# Tuning a minibinder against a YceI-like protein

The starting design is a helical minibinder of 90 residues. It sits against helices and loops of its target, a lipid/polyisoprenoid-binding YceI-like domain-containing protein from Gammaproteobacteria.

Target sequence: MMKTRFALACAAAATLSPLAQADWQVGPGSQVQFVSIKNNMIGEVSHFETLAGTVTDAGEVEVRVALDSVETNIGIRNERMKMMLFEVGLYPEAVITAQLDAEAIAAMSDGGVTNVALQIDLHGQTVTKNAELNVAVTDQGVSATTAQPILLTAAEFGLEGGVAALQEIAGLNAISRVIPVTVALQLVPAN

Starting design: MEELLERILRYLKSKGYKNAEFFVDFLRFFLENKDAALRIYEKRKEEDPGNFLFIFISKVKEKGVKNEDDMIEAIIEFIRDISEKYKKYL

In silico complex, binder last:
Amino acid sequence: MMKTRFALACAAAATLSPLAQADWQVGPGSQVQFVSIKNNMIGEVSHFETLAGTVTDAGEVEVRVALDSVETNIGIRNERMKMMLFEVGLYPEAVITAQLDAEAIAAMSDGGVTNVALQIDLHGQTVTKNAELNVAVTDQGVSATTAQPILLTAAEFGLEGGVAALQEIAGLNAISRVIPVTVALQLVPAN
Amino acid sequence: MEELLERILRYLKSKGYKNAEFFVDFLRFFLENKDAALRIYEKRKEEDPGNFLFIFISKVKEKGVKNEDDMIEAIIEFIRDISEKYKKYL
Repeated sequence: MMKTRFALACAAAATLSPLAQADWQVGPGSQVQFVSIKNNMIGEVSHFETLAGTVTDAGEVEVRVALDSVETNIGIRNERMKMMLFEVGLYPEAVITAQLDAEAIAAMSDGGVTNVALQIDLHGQTVTKNAELNVAVTDQGVSATTAQPILLTAAEFGLEGGVAALQEIAGLNAISRVIPVTVALQLVPAN
Repeated sequence: MEELLERILRYLKSKGYKNAEFFVDFLRFFLENKDAALRIYEKRKEEDPGNFLFIFISKVKEKGVKNEDDMIEAIIEFIRDISEKYKKYL
């Protein structure tokens, strides 16, 4: 009788991923890097080891960067940055939010280059940056990478004092107040 | 030094401070970098009065810290000051 198939259809409807969400989450292989330039001549790449985030089907983006996960390959410098620059006791995370428009949402299905307005909450300041992203659809999900660096400044995030303090404690003549940032997100289906 | 830090950690936990480990790590950082931290404070305190490290140093100087009990009082007052401003530490 067709009642059994109706029960299976209702079970199949209950397994329609809309209820479990076809949302994305930040997966392994994701990376946020930044460049610091000291004494006007020496560029160094650093990164954050702990990232989390989600993207909904409606295009709501939230990415959190644990600032205490900063890795500069020099342990005392990691501690100095956490305590003097980021002040992780007051501001434990950088929070990046965005609302993707229809073109950006389509890129998550089709691939391509798209532009996204990011709201970056860092050190108690929220600043909007436009980012150009290369989006690729892969067997495991979606890859989104910055097509060119996002340029942050110490001043816009109230970080001038912290940069100056790091410069002083390290005995450096200069640390750049412009900070190039690159992002590579590996987005996988959320559970 | 580690005995003082452990004593402070136990005290903060007994009072319910949810970020007790952070404050102990912060104090360790200050003690390990004391001379440089004090020098930077004296040079830059007017330029960055909201700086987390500078707020702590100002409490240490205000107290006239001479012993471990004075240091404990300074960190408690520091936590109170920042907790009122940033409630997430209560």

All structures and outcomes here are computed, not measured.

The binder's second helix supplies most of the interface. Its Phe22, Phe26 and Phe29 gather around target Met83, while its Ala36, Arg39, Ile40, Lys43 and Arg44 follow the target helix spanning Ala164 to Ile169. Binder Phe52, Ile82 and Tyr86 meet target Leu90 on a loop.

Each variant adds mutations to the incumbent, the best binder so far.

## Ala36Gln and Lys43Asn

Problem: What happens when two positions on the second helix take neutral amides?

Solution: The variant ranks lower. Ala36 originally touches target Ile169, and Lys43 forms a salt bridge with target Glu168. The variant has no reliable placement, so crowding at 36 and the lost charge at 43 are only possible causes.

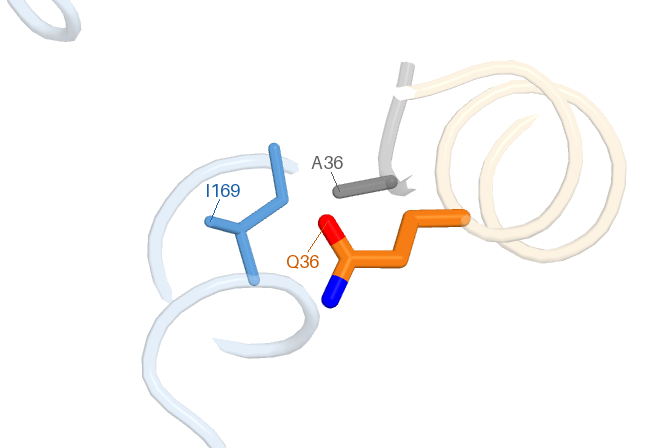
Ala36Gln beside target Ile169, with the old side chain gray, the new one orange and the target's residues blue. These views use one predicted model apiece and draw its polar contacts as dashes; only those that persist from model to model count as bonds in the text.

## Ala36Leu and Ile40Tyr

Problem: How does the second helix fare with two bulkier side chains?

Solution: Computed binding goes down. In the incumbent, Ile40 nestles against target Ala165, Glu168 and Ile169, sharing the last with Ala36. The larger pair may not fit there, though its position is too uncertain to tell.

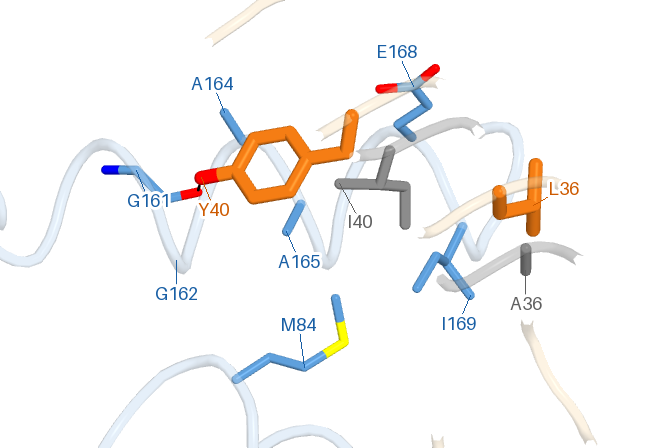
Ile40Tyr and Ala36Leu near target Ala165, Glu168 and Ile169.

## Phe29Met and Phe52Ile

Problem: Can other hydrophobic residues replace aromatic rings in the second and third helices?

Solution: This pair ranks lower. Phe29 lies against target Arg80, Met83 and Met84, and Phe52 against target Glu87 and Leu90. No dependable complex emerges for the variant, but the result suggests that shape matters as well as hydrophobicity.

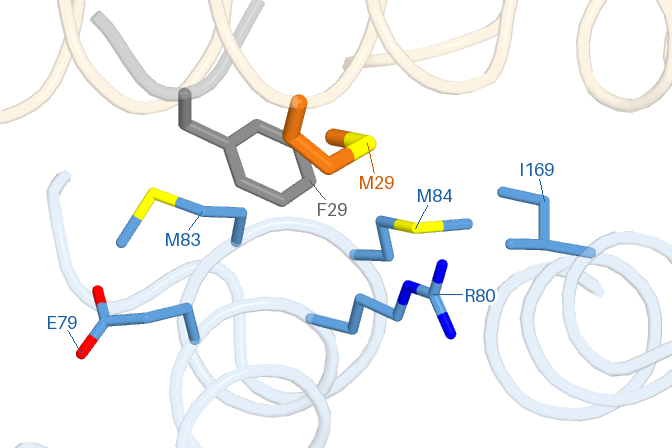
Phe29Met near target Arg80, Met83 and Met84.

## Ile40Asp and Ile79Gln

Problem: What follows when isoleucines in the second and fourth helices turn polar?

Solution: Computed binding drops, and the docking becomes uncertain. Aspartate would put a negative charge where Ile40 meets target Glu168. Ile79 has no lasting target contact, but replacing it could disturb the binder's own fold.

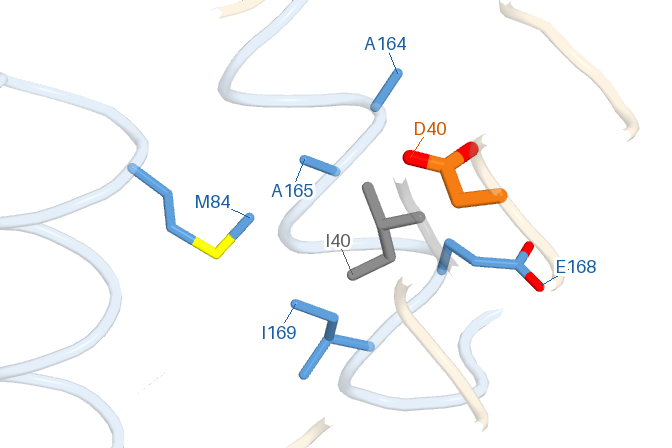
Ile40Asp with target Ala165, Glu168 and Ile169.

## Phe29Arg and Ile40Asn

Problem: Do a positive charge and an amide suit the second helix?

Solution: The variant ranks below the incumbent and cannot be placed with confidence. Both mutations remove hydrophobic side chains from the interface, and Arg29 might also repel target Arg80. Their effects cannot be separated.

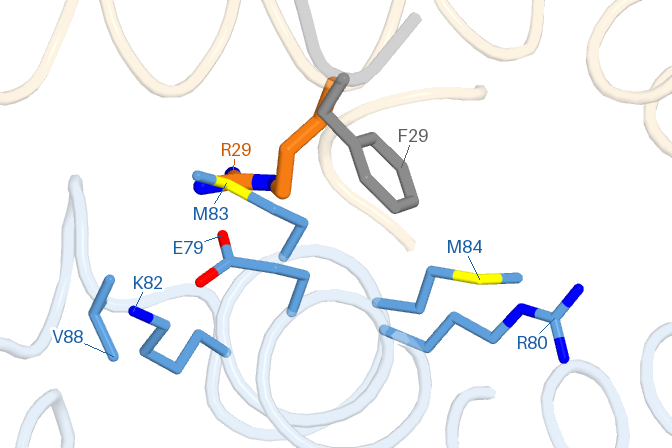
Phe29Arg, laid onto the earlier design's pose, near target Arg80, Met83 and Met84.

## Ile40Lys and Phe52Ser

Problem: What about a long lysine at 40 and a small serine at 52?

Solution: Computed binding goes down. Lysine could in principle pair with target Glu168, but no trustworthy structure supports that. The loss of Ile40's compact packing, or of Phe52's cover over target Leu90, may be responsible.

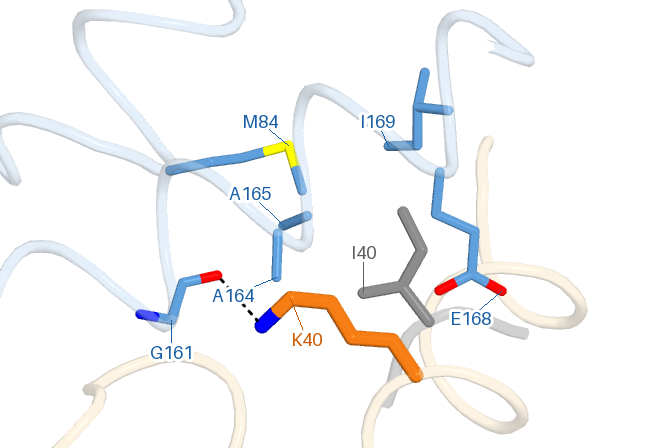
Ile40Lys near target Ala165, Glu168 and Ile169.

## Asp48Asn

Problem: Does it matter if the loop after the second helix loses a negative charge?

Solution: The ranking is about the same, and the starting design stays the incumbent. Both aspartate and the similarly sized asparagine rest on target Gly161, so the charge appears to matter little.

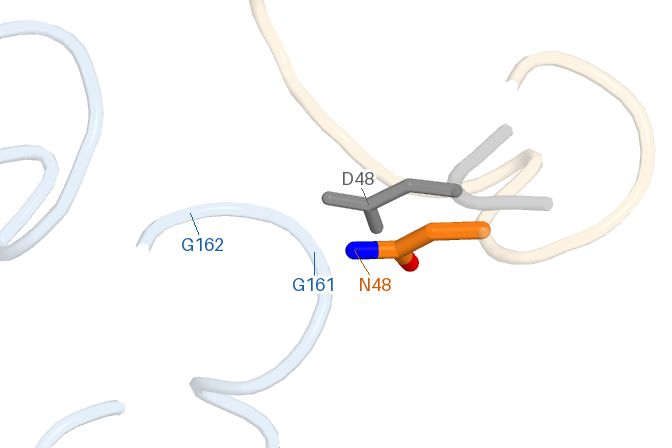
Asp48Asn beside target Gly161 and Gly162.

## Arg39Leu and Tyr86Leu

Problem: How do leucines fare in the second helix and the binder's tail?

Solution: They rank lower together. Leucine cannot reproduce Arg39's salt bridge with target Glu168, and it offers target Leu90 less surface than Tyr86 does. Either could matter, since the variant's placement is unresolved.

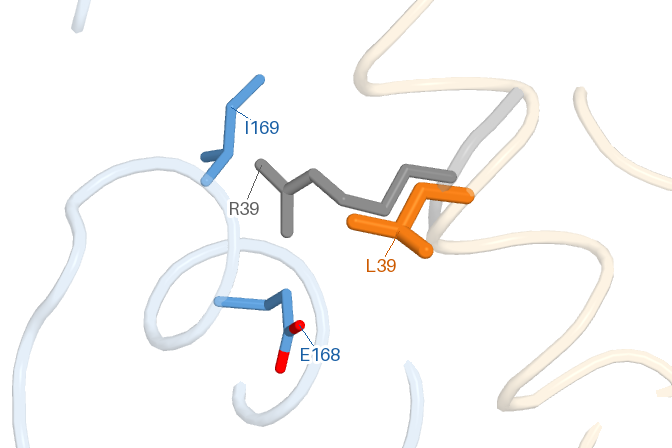
Arg39Leu beside target Glu168 and Ile169.

## Asp48Tyr and Asn51Tyr

Problem: What do two tyrosines do in the loop between the second and third helices?

Solution: Computed binding goes up sharply, and this variant becomes the incumbent. Where Asp48 reaches only target Gly161, Tyr48 also covers Glu160 and Ala164. Asn51 merely grazes target Met84 and Glu87, whereas Tyr51 hydrogen-bonds to the Met84 backbone and lies against target Met84, Gly161, Gly162 and Ala165.

Glycine and alanine leave a helix surface open, which probably suits broad rings, although neither tyrosine can be credited alone. Meanwhile, binder Arg44 moves from target Ala164 to a salt bridge with Glu168, and binder Phe52 loses its backbone hydrogen bond to target Glu87.

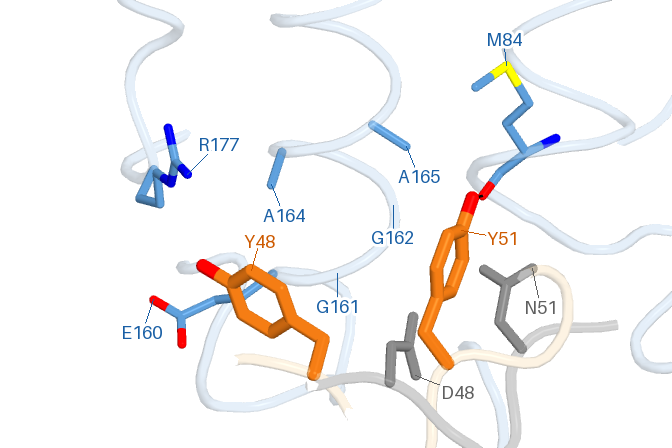
Asn51Tyr and Asp48Tyr with target Met84, Glu160, Gly161, Gly162, Ala164 and Ala165.

## Tyr51Phe and Ile82Asn

Problem: What if the ring at 51 loses its hydroxyl while the fourth helix gains an amide?

Solution: The variant ranks far lower. Phe51 still touches target Met84, but loses the hydrogen bond and the contacts with Gly161, Gly162 and Ala165. Asn82 gives up Ile82's hold on target Leu90. The hydroxyl may anchor the ring, but either mutation could drive the fall.

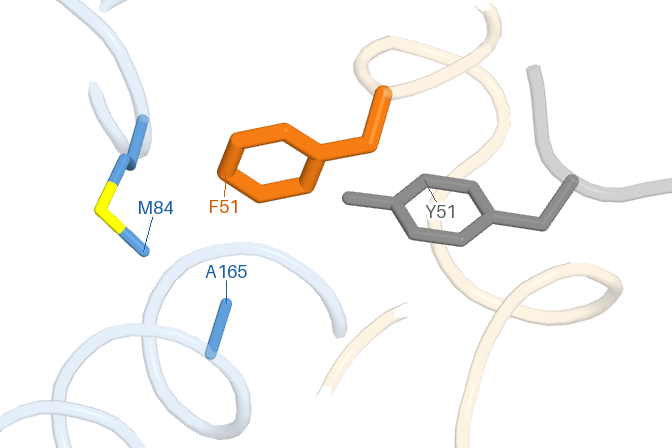
Tyr51Phe near target Met84 and Ala165, with the old binder laid onto the new pose.

## Phe52Pro

Problem: Does proline suit the start of the third helix?

Solution: In this incumbent, computed binding goes down. Phe52 contacts target Glu87, and Pro52 contacts both Glu87 and Leu90, so the contacts do not explain the decline.

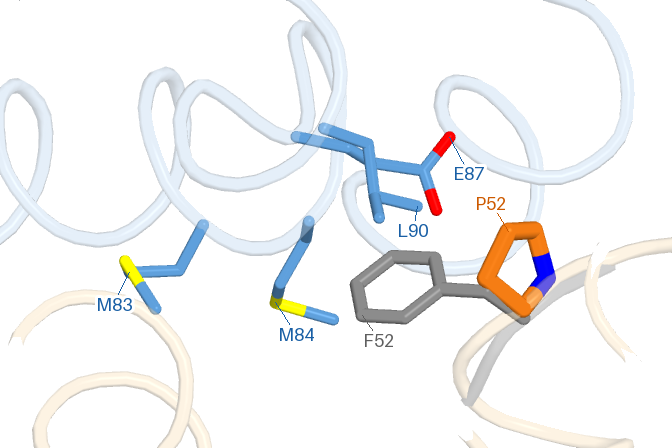
Phe52Pro near target Met84, Glu87 and Leu90.

## Phe22Lys and Ile57Val

Problem: What comes of a lysine in the second helix and a shorter side chain in the third?

Solution: The variant ranks higher, and both mutations carry forward. Phe22 leans on target Met83 and Gly89, whereas Lys22 lies along target Val88 and Pro92 and forms a salt bridge with Asp68. That charge pair is a plausible cause. Neither residue at 57 keeps contact with the target, though an indirect contribution is possible.

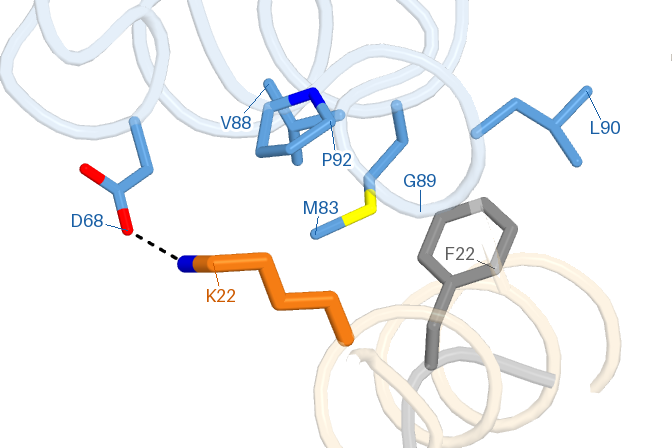
Phe22Lys with target Asp68, Met83, Val88, Gly89 and Pro92.

## Ile40Ser

Problem: How does a small polar residue fare at 40, with nothing else changed?

Solution: Computed binding falls steeply, and the complex has no convincing arrangement. This mutation isolates Ile40, suggesting that its hydrophobic fit against target Ala165, Glu168 and Ile169 is central. The earlier variants with tyrosine, aspartate, asparagine or lysine here fit that reading.

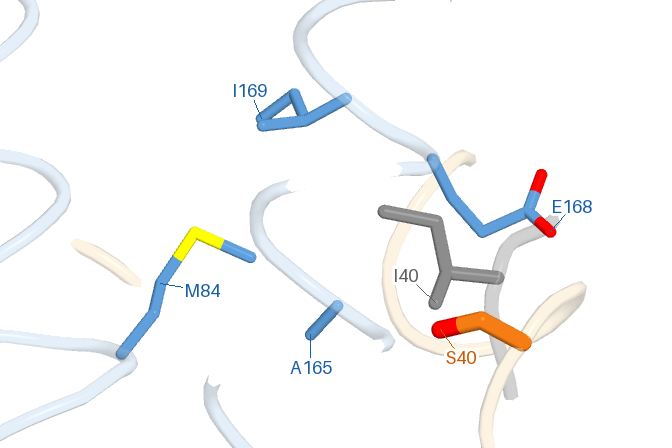
Ile40Ser, laid onto the earlier design's pose, near target Ala165, Glu168 and Ile169.

## Phe52Pro, with Lys22 and Val57 present

Problem: What does proline at 52 do in the current incumbent?

Solution: This time it ranks higher and is kept. Both the old and new residues touch target Glu87 and Leu90. Elsewhere, binder Asn19 gains hydrogen bonds to the backbone of target Val88 and Gly89 and rests on Pro92, while binder Tyr51 stops packing against target Met84 and Ala165.

Proline may let the binder settle differently once Lys22 and Val57 are present. A mutation's effect can reverse with the surrounding sequence.

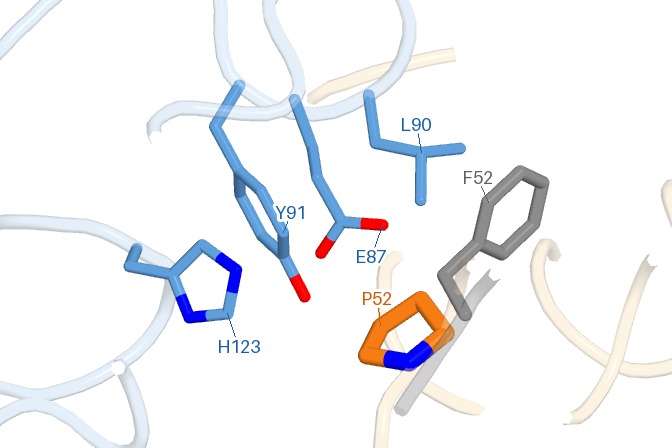
Phe52Pro with target Glu87, Leu90, Tyr91 and His123.

## Glu32Lys

Problem: What does reversing a charge on the second helix do?

Solution: Computed binding is essentially unchanged, and the incumbent stays. Neither side chain at 32 steadily engages the target. Binder Tyr51 loses a hydrogen bond to the backbone of target Gly162, without evident cost.

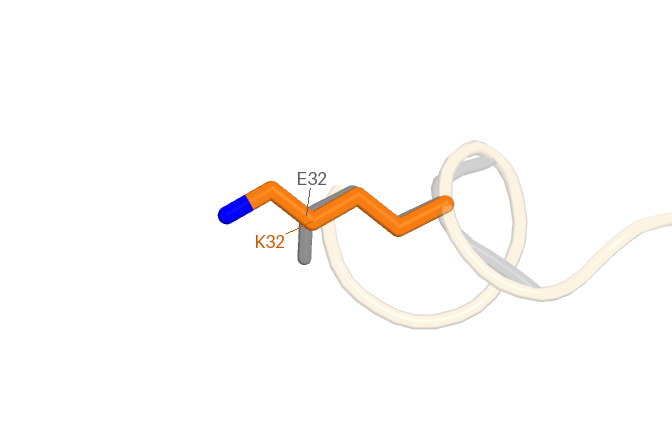
Glu32Lys, with no target residue close enough to be drawn.

## Glu32Lys and Lys43Arg

Problem: What if that reversal comes with arginine at 43?

Solution: The variant ranks about level and is not adopted. Position 32 still has no steady contact. Arg43 retains Lys43's salt bridge with target Glu168, though not its packing, so either positive residue seems to serve.

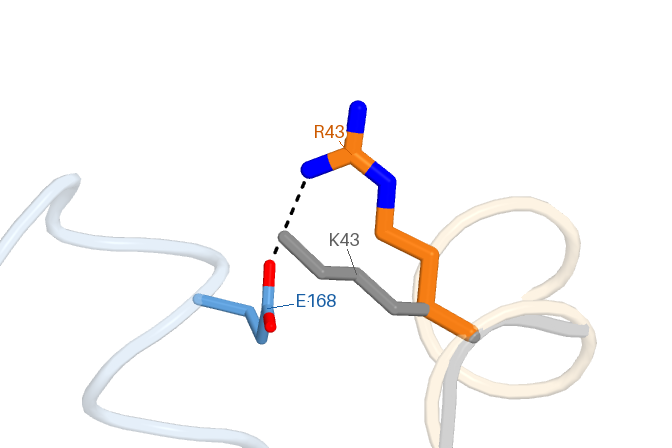
Lys43Arg beside target Glu168.

## Asn19Leu and Ile40Asp

Problem: How does a hydrophobic loop residue at 19 combine with an acid at 40?

Solution: The pair ranks far lower, and its placement is unreliable. Leucine lacks the amide that probably links Asn19 to the backbone of target Val88 and Gly89. Asp40 would replace hydrophobic packing with a like charge near target Glu168. Given Ile40Ser, that mutation alone might account for the fall.

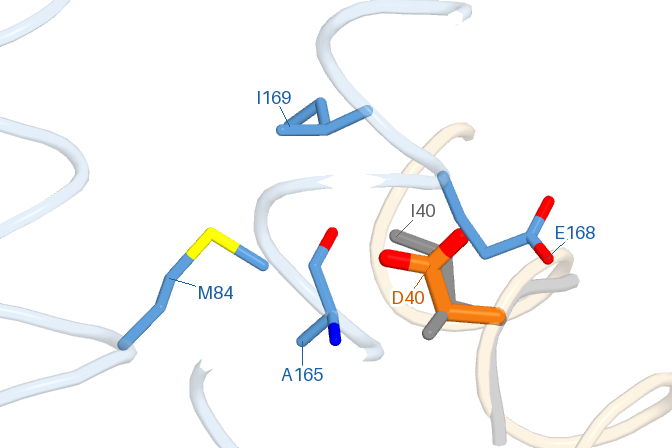
Ile40Asp, laid onto the earlier design's pose, near target Ala165, Glu168 and Ile169.

## The final design and what the target wants

The best design carries Phe22Lys, Asp48Tyr, Asn51Tyr, Phe52Pro and Ile57Val. It ranks far higher than the start, and its interface is predicted with confidence.

Final design: MEELLERILRYLKSKGYKNAEKFVDFLRFFLENKDAALRIYEKRKEEYPGYPLFIFVSKVKEKGVKNEDDMIEAIIEFIRDISEKYKKYL

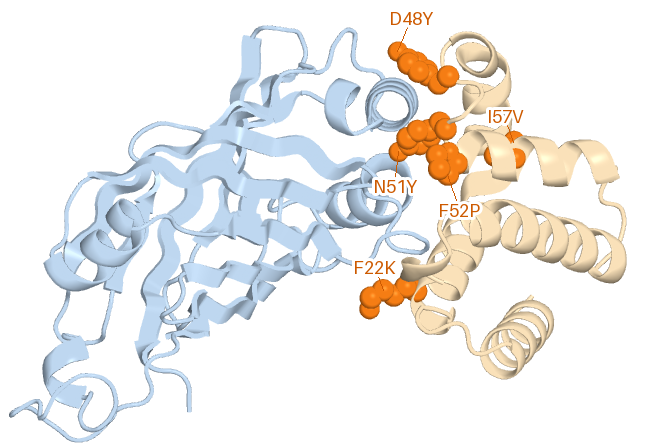
The final complex, with the target pale blue, the binder pale orange and the side chains that differ from the start as orange spheres.

Along the target helix from Glu160 to Ile169, the predictions favor isoleucine at binder position 40, positive residues at 43 and 44 facing target Glu168, and tyrosines together at 48 and 51 over the glycine-rich stretch. In the final model, Tyr51 also hydrogen-bonds to target Glu87 and the backbone of Met84, Leu85 and Gly162.

Around target Met83, the favored design keeps aromatic rings at binder positions 26 and 29. It meets the following target loop with an amide at 19 for backbone hydrogen bonds and a lysine at 22 that reaches target Asp68. It surrounds target Leu90 with nonpolar surface, including binder Phe23, Pro52, Phe78 and Ile82, although the proline is favored only after Lys22 and Val57 arrive.

The predictions argue most clearly against a small polar residue at 40. Paired mutations also caution, less directly, against charge or extra bulk there, larger residues at 36, and losing the ring at 29, the positive charges at 39 and 43, the hydroxyl at 51 or the hydrophobic side chain at 82.